The target was sugar fermentation stimulation protein B from Alphaproteobacteria, or possibly one domain of it. The binding site spanned helices and loops, and combined an arginine-rich stretch with small hydrophobic residues and a cluster of aromatic ones. The binder was an antibody Fv.

Target sequence: MHCEDIKSELRKRYGSLASFSERVDLPRGLVSDTLRGRRSSRAEAAIAAALNLPIHKVFPKHYGFNDSSLKADNSPLQRRSHRLTAEAR

Starting heavy and light chains: VH: QVQLVQSGAEVKKPGASVKVSCKASGYTISKSGINWMRQAPGQGLEWMGWILAAFSVKTYADKFQGRVTFTLDTSISTAYMELSRLRSDDTAVYYCARDSEELPVDAIDKWGQGTLVTVSS VL: DVVMTQSPLSLPVTLGQPASISCRSSQSLLDDLGDYQLHWYLQKPGQSPQLLIYLASNRFWGVPDRFSGSGSGTDFTLKISRVEAEDVGVYYCMQAFQDPHTFGQGTKLEIK

In silico complex, binder last:
């Protein structure tokens, strides 16, 4: 996905990248840096989980189609899952 | 203090499976990624893949896709690597290792002690 | 896959002398923030690997300042300004830019 599309979706769902970071227990700035191309598997996984998308679809530069794309367990996010269940299939 | 303690050495026949355990202490195992590597005798390190349980994300190196499975039991703070259809060239020391929580990047900052798996007829 | 090539593979060094280890990647490891996704590890005899340098040039916590990393593009170097007996082991570079993560072949440092 393009980084601006990722940012837009996260802001729509969580209000801000800072609020998202707080919910997934990530350091401030790590999500923003990751969206600018810094490698962080934990931030990449958290973002893919929040979008309910396979990680190789969100970050195709870093993950190949052979990577396991199990439906993300976003337990920290699923306690507020009404936004995630609104995603189209 | 952070520790990763692996299960003991194993001897297997070709065609069998092995499951190596990796017990974490001193941190919450589900919050950081667990990498699996192996090292054949006298050889270099080879990355096998990675799991992050908090988000149910797994990645397997293509070479191992279809033969390796990573799982994690958070209730006992233990990660597992299972390798099936073993061959003699799977003889190696297998390592679990965690991604740093303190660094702003994927860097492995703690390794288990290694588990020797010997595959011989 | 990104191929990581180390040289030399064997490095005998006199105590107190400098050492230099080269690592070359088959493609750029540069991310969009200007960081190189390359890390250096030391595996001492009979031990698991330990992190030395991350992002090509940053020393990990507790690593002596006689260790330094540098490089750009596809060419990276680990330097030890004065080799000590505790520095013996096998040094690996690793790229974390692309799946699968890959290691160099290793450079065995020995005291001669």
């Amino acid at each position: 996905m393009h980084c601006e599309d990722i940012k837009s979706e996260l802001r729509k769902r969580y209000g801000s990248l800072a609020s998202f970071s707080e919910r997934v227990d990530l350091p401030r700035g790590l999500v923003s840096d990751t969206l600018r191309g810094r490698r962080s598997s934990r931030a990449e996984a958290a973002i893919a989980a929040a979008l309910n998308l396979p990680i190789h679809k969100v970050f195709p530069k870093h993950y190949g189609f052979n990577d396991s794309s199990l439906k993300a367990d976003n337990s920290p996010l699923q306690r507020r899952s009404h936004r995630l269940t609104a995603e189209a299939r | 203090q952070v520790q990763l303690v692996q299960s003991g050495a194993e001897v297997k026949k070709p065609g069998a499976s092995v499951k190596v355990s990796c017990k974490a202490s001193g941190y919450t195992i589900s919050k950081s990624g667990i990498n699996w590597m192996r090292q054949a005798p006298g050889q270099g390190l080879e990355w096998m893949g990675w799991i992050l349980a908090a988000f149910s994300v797994k990645t397997y190196a293509d070479k191992f896709q279809g033969r390796v499975t990573f799982t994690l039991d958070t209730s006992i703070s233990t990660a597992y690597m299972e390798l099936s259809r073993l061959r003699s060239d799977d003889t190696a020391v297998y390592y679990c290792a965690r991604d740093s929580e303190e660094l702003p990047v994927d860097a492995i900052d703690k390794w288990g002690q290694g588990t020797l798996v010997t595959v011989s007829s | 896959d990104v191929v990581m090539t180390q040289s030399p593979l064997s490095l005998p060094v006199t105590l107190g002398q400098p050492a230099s280890i080269s690592c070359r990647s088959s493609q750029s490891l540069l991310d969009d923030l200007g960081d190189y996704q390359l890390h250096w590890y030391l595996q001492k005899p009979g031990q698991s690997p330990q992190l030395l340098i991350y992002l090509a040039s940053n020393r990990f916590w507790g690593v002596p300042d006689r260790f330094s990393g540098s490089g750009s593009g596809t060419d990276f170097t680990l330097k030890i300004s004065r080799v000590e007996a505790e520095d013996v082991g096998v040094y690996y570079c690793m790229q974390a830019f692309q799946d699968p993560h890959t290691f160099g072949q290793g450079t065995k440092l020995e005291i001669k």

Residues were numbered sequentially along each chain, not by an antibody scheme. All structures and outcomes described here came from model predictions, and none was measured in an experiment.

At the start, CDR-H2 lay against target V24, R42, A45 and A46, while CDR-H3 met target S40 and S41. The light chain covered target R36 to R39, H62 and Y63. Each round compared one substitution with the incumbent, the best design so far.

## Round 1: heavy V105D

Predicted affinity rose with heavy V105D in CDR-H3, and the variant became the incumbent. Valine had only grazed target R39. Aspartate packed against target R38 and R39, forming a salt bridge with the former and a hydrogen bond to the backbone of the latter. An acid suits such basic surroundings, although this comparison could not separate gaining a charge from losing the valine.

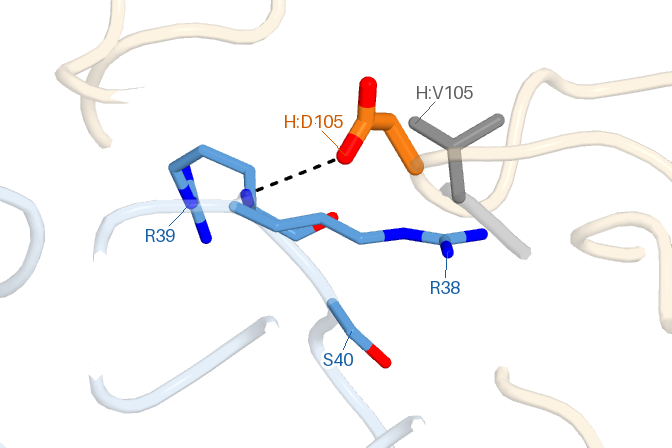
Heavy V105D is shown with the old side chain in gray, the new one in orange, and target R38, R39 and S40 in blue. In every panel, a dashed line is a polar contact in that particular model; only those that persist from model to model count as bonds in the text.

## Round 2: heavy K58I

Heavy K58I in CDR-H2 left predicted affinity about level and was not kept. Lysine had brushed target D67, S68 and S69, whereas isoleucine rested on target L70. This hydrophobic contact apparently added little.

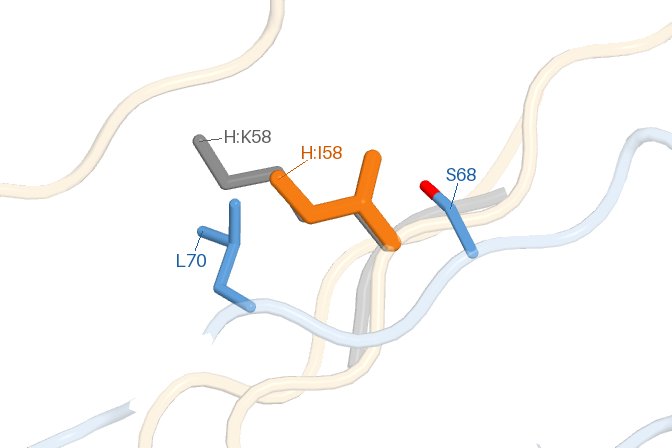
Heavy K58I is shown with target S68 and L70.

## Round 3: heavy F55M

The predicted effect of heavy F55M in CDR-H2 was strongly negative, so the incumbent stood. Phenylalanine had covered a hydrophobic patch of target V24, A45, A46 and A49. The variant could not be placed reliably, leaving its contacts unknown. A flexible methionine may have been a poor replacement for a broad, rigid ring.

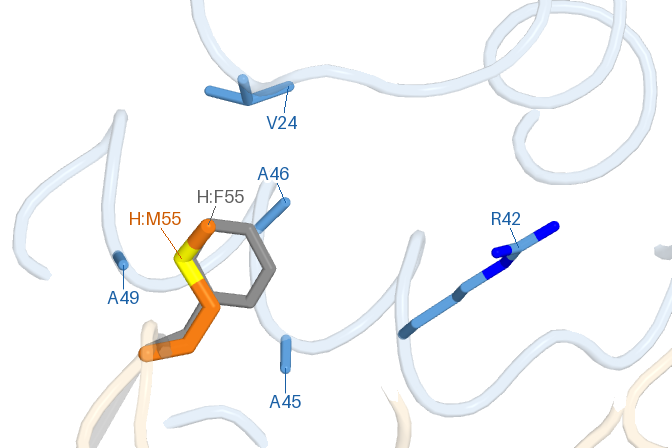
Heavy F55M appears with target V24, R42, A45, A46 and A49.

## Round 4: heavy D105A

Heavy D105A was expected to bind about as well as the incumbent, and aspartate stayed. Alanine gave up the salt bridge to target R38 and scarcely reached target R39, but neighboring heavy D106 gained a salt bridge to that arginine. A charge at heavy position 105 thus seemed dispensable. Either the neighbor compensated, or the earlier gain had come mainly from removing valine.

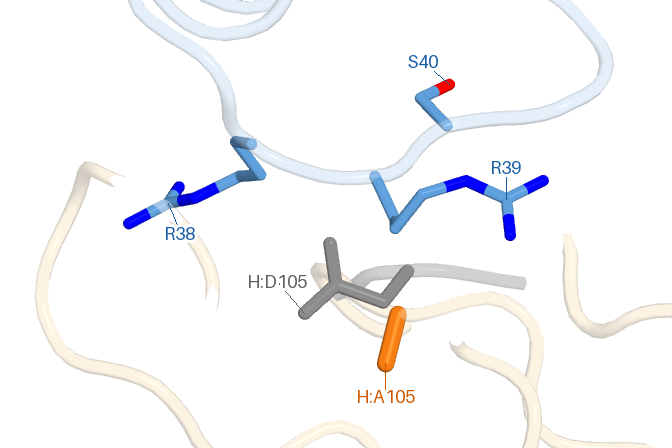
Target R38, R39 and S40 are drawn with heavy D105A.

## Round 5: heavy P104Y

Heavy P104Y in CDR-H3 was neutral in the prediction and was set aside. Tyrosine, like proline, only skimmed target R38, so the larger ring found little to pack against. A new backbone hydrogen bond from heavy L103 to that arginine brought no evident benefit.

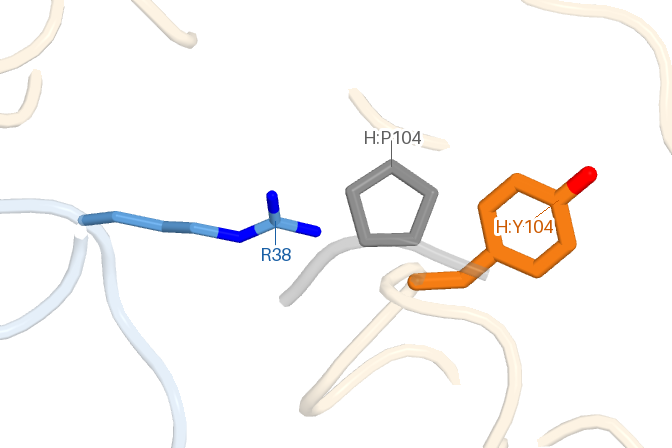
Heavy P104Y is shown with target R38.

## Round 6: light D99Y

With light D99Y in CDR-L3, the design was expected to be a stronger binder and became the incumbent. Aspartate had packed on target Y63 and shared a backbone hydrogen bond with target H62, but sat near the like charge of target D67. Tyrosine kept both contacts without that repulsion. It also packed on target S41 and F65, hydrogen-bonded to the serine, and paired its backbone with that of target G64. Better fit and charge relief may both have helped, even though heavy D105 lost its salt bridge.

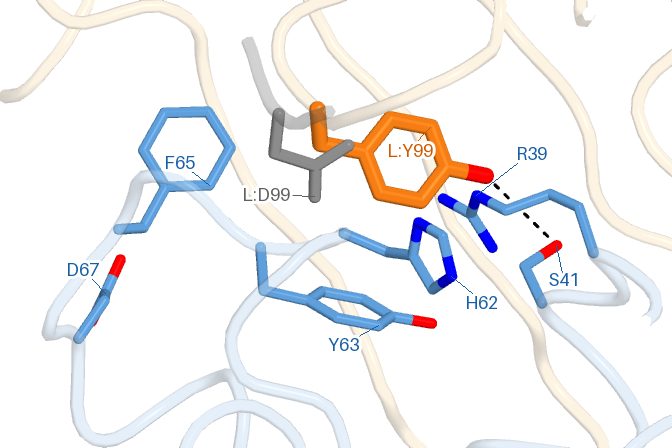
Light D99Y appears with target S41, H62, Y63, F65 and D67.

## Round 7: light L33I

Predicted affinity hardly moved with light L33I in CDR-L1, and leucine was retained. Both isomers lay against target R36 and R38, whose flexible side chains apparently accommodated either branching pattern.

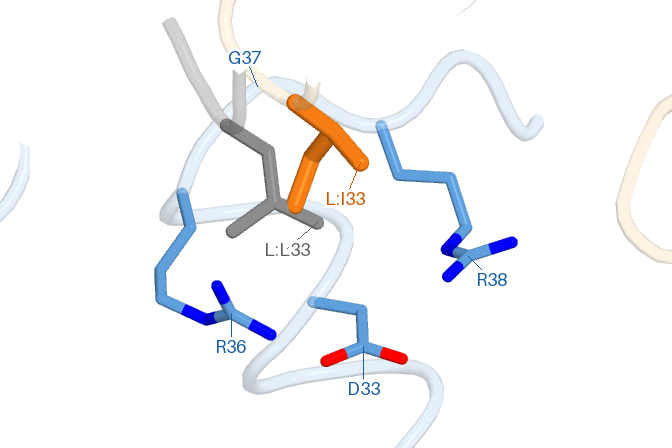
Target D33, R36, G37 and R38 are drawn with light L33I.

## Round 8: heavy S56G

Heavy S56G in CDR-H2 made no appreciable predicted difference and was not adopted. Serine had made only glancing contact with target D73, and glycine had no consistent partner. Heavy F55 lost contact with target A49, as did heavy V57 with target I55, at no apparent cost.

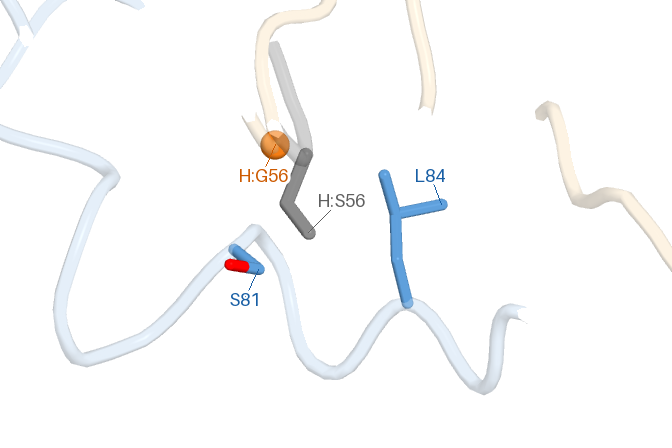
Heavy S56G is shown with target S81 and L84, the old binder overlaid on the new pose.

## Round 9: light Y99P

By the model, light Y99P was far less likely to bind, and it was rejected. No dependable bound structure emerged, so the cause could only be inferred. Tyrosine had made backbone hydrogen bonds with target H62 and G64. Proline lacks an amide hydrogen and restricts the backbone, so it plausibly disrupted this pairing while also removing the aromatic packing.

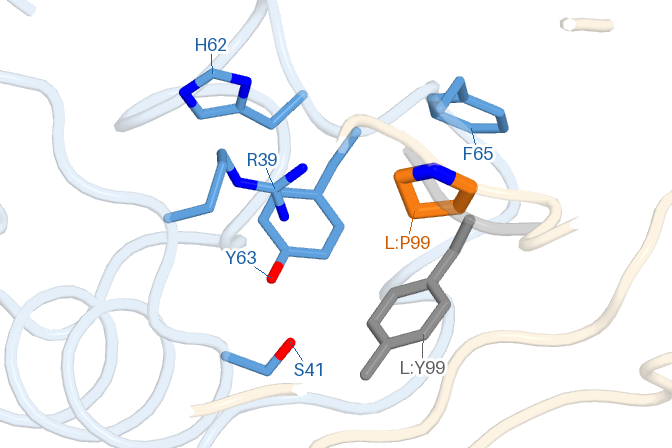
Light Y99P appears with target S41, H62, Y63 and F65.

## Round 10: light Y99W

Predicted affinity fell with light Y99W, so tyrosine remained. Tryptophan preserved the contacts with target H62 and Y63 but lost those with target S41, G64 and F65, and some CDR-H2 contacts also slipped. An uncharged aromatic residue was therefore not sufficient. Tyrosine's size and hydroxyl probably suited this spot better than the bulkier indole.

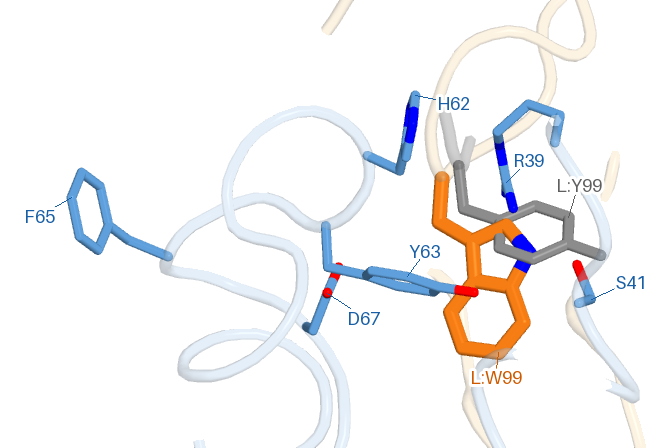
Light Y99W is shown with target S41, H62, Y63, F65 and D67.

## Round 11: heavy L52E

Heavy L52E in CDR-H2 was expected to be a much weaker binder and was discarded. Leucine had packed against target R42. Glutamate formed no salt bridge with that arginine and lay against target A45 instead, while heavy E101 also lost its contact with target R42. The likely penalty was lost packing, together with a charge placed on a nonpolar surface.

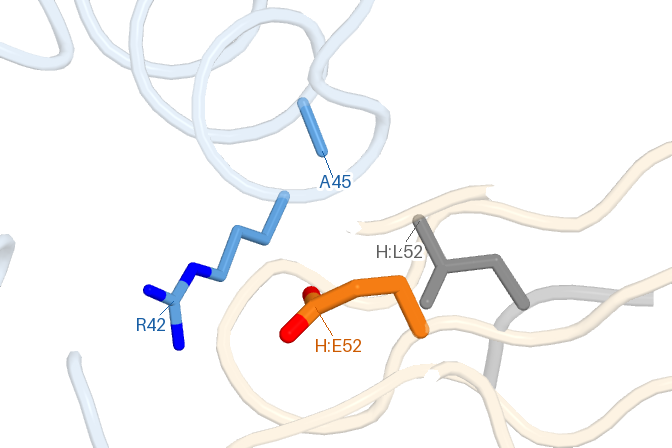
Target R42 and A45 are drawn with heavy L52E.

## Round 12: light D31M

The predicted effect of light D31M in CDR-L1 was neutral, leaving the incumbent in place. Aspartate had touched target G37, while methionine leaned on target R38 and R39. Light F97 lost its backbone hydrogen bond to target R39, which may have offset the new packing.

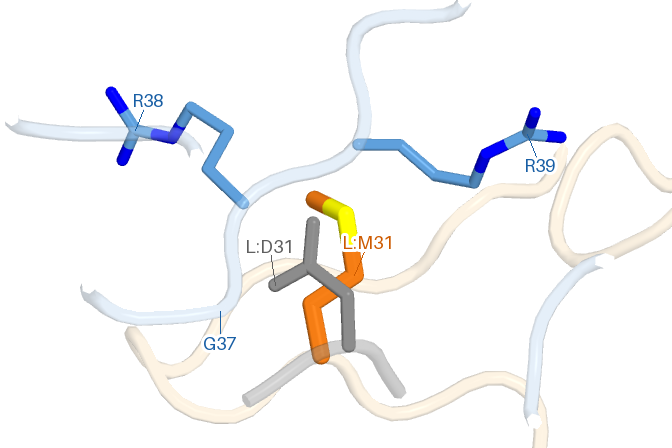
Light D31M appears with target G37, R38 and R39.

## Round 13: light D32E

By the model, light D32E in CDR-L1 was about as likely to bind as the incumbent, and it was not carried forward. Both acids formed a salt bridge with target K61, whose flexibility presumably absorbed the difference in length.

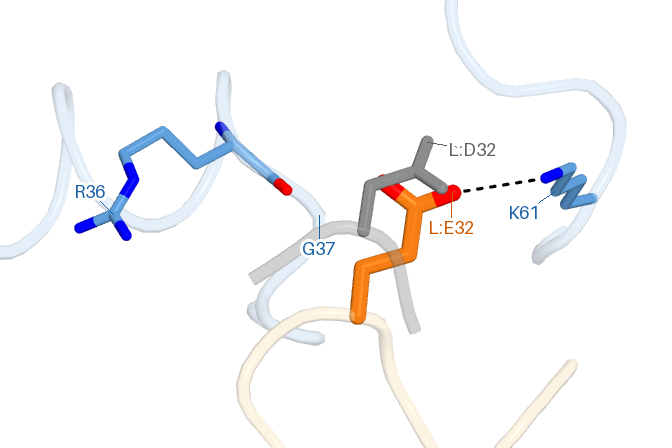
Light D32E is shown with target R36, G37 and K61.

## Round 14: heavy F55V

Heavy F55V had a negative predicted effect, and phenylalanine was kept. In the incumbent, the ring reached target V24, A45, A46, A49 and P76, and the backbone paired with target D73. Valine retained only target A45 and A46. Taken with the methionine result, this suggested that the patch needed the ring's breadth as well as hydrophobicity.

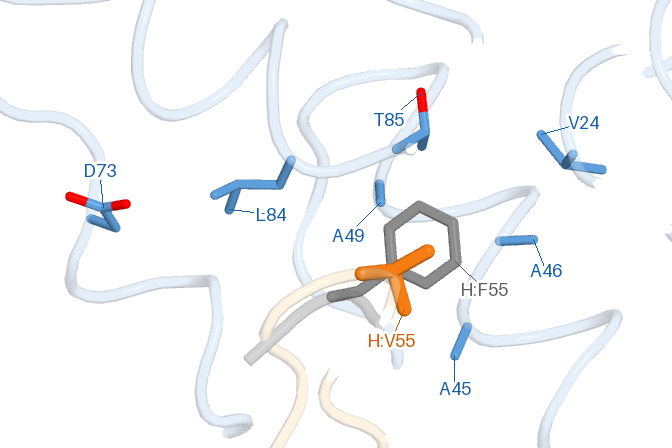
Heavy F55V appears with target V24, A45, A46, A49 and D73.

## Round 15: heavy S32Y

The predicted effect of heavy S32Y in CDR-H1 was positive, making this variant the incumbent. Serine had made no lasting contact, whereas tyrosine reached target R42, which heavy L52 also touched. Aromatic rings pack well against arginine, and this probably contributed. Elsewhere, light D31 gained a hydrogen bond to the backbone of target R39, while heavy E101 left target R42 and CDR-H2 lost contacts with target A72 and D73.

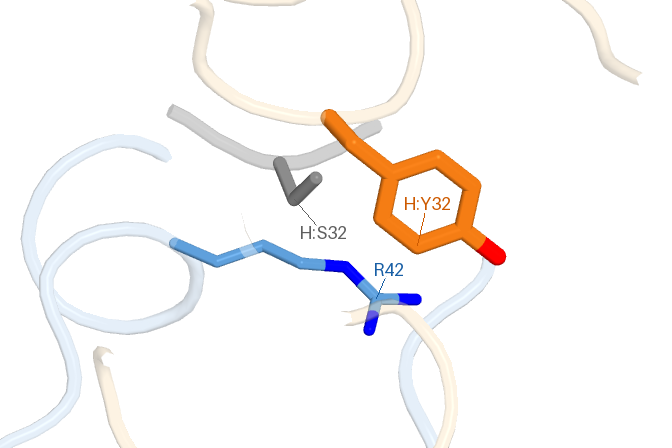
Heavy S32Y is shown with target R42.

## What the predictions favored

The best design combined heavy S32Y/V105D with light D99Y. It had a confidently modelled interface and was expected to be a much stronger binder than the starting Fv.

Final heavy and light chains: VH: QVQLVQSGAEVKKPGASVKVSCKASGYTISKYGINWMRQAPGQGLEWMGWILAAFSVKTYADKFQGRVTFTLDTSISTAYMELSRLRSDDTAVYYCARDSEELPDDAIDKWGQGTLVTVSS VL: DVVMTQSPLSLPVTLGQPASISCRSSQSLLDDLGDYQLHWYLQKPGQSPQLLIYLASNRFWGVPDRFSGSGSGTDFTLKISRVEAEDVGVYYCMQAFQYPHTFGQGTKLEIK

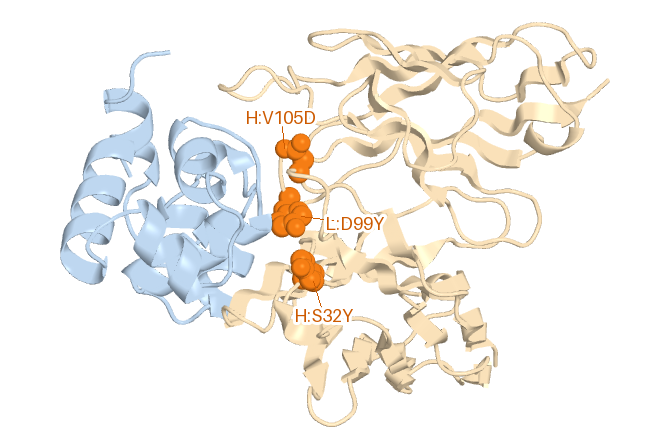
The whole final complex is shown with the target in pale blue, the binder in pale orange and the substituted side chains as orange spheres.

The predictions favored well-fitted packing in three places. Heavy position 55 preferred phenylalanine over the hydrophobic patch of target V24, A45, A46 and A49. Target R42 was best met by leucine at heavy 52 and tyrosine at heavy 32. Light position 99 preferred tyrosine, which engaged target S41 and Y63 while its backbone paired with target H62 and G64.

Acidic residues complemented the basic parts of the site, with heavy D106 paired to target R39 and light D32 to target K61. The positions tested around this region were tolerant: light 32 accepted either acid, and heavy 105 did about as well with alanine as with the aspartate that had improved on valine.

The choices to avoid were methionine or valine at heavy 55, glutamate at heavy 52, and aspartate, proline or tryptophan at light 99. At these positions the model favored a particular fit, which neither general hydrophobicity nor a nearby opposite charge could replace.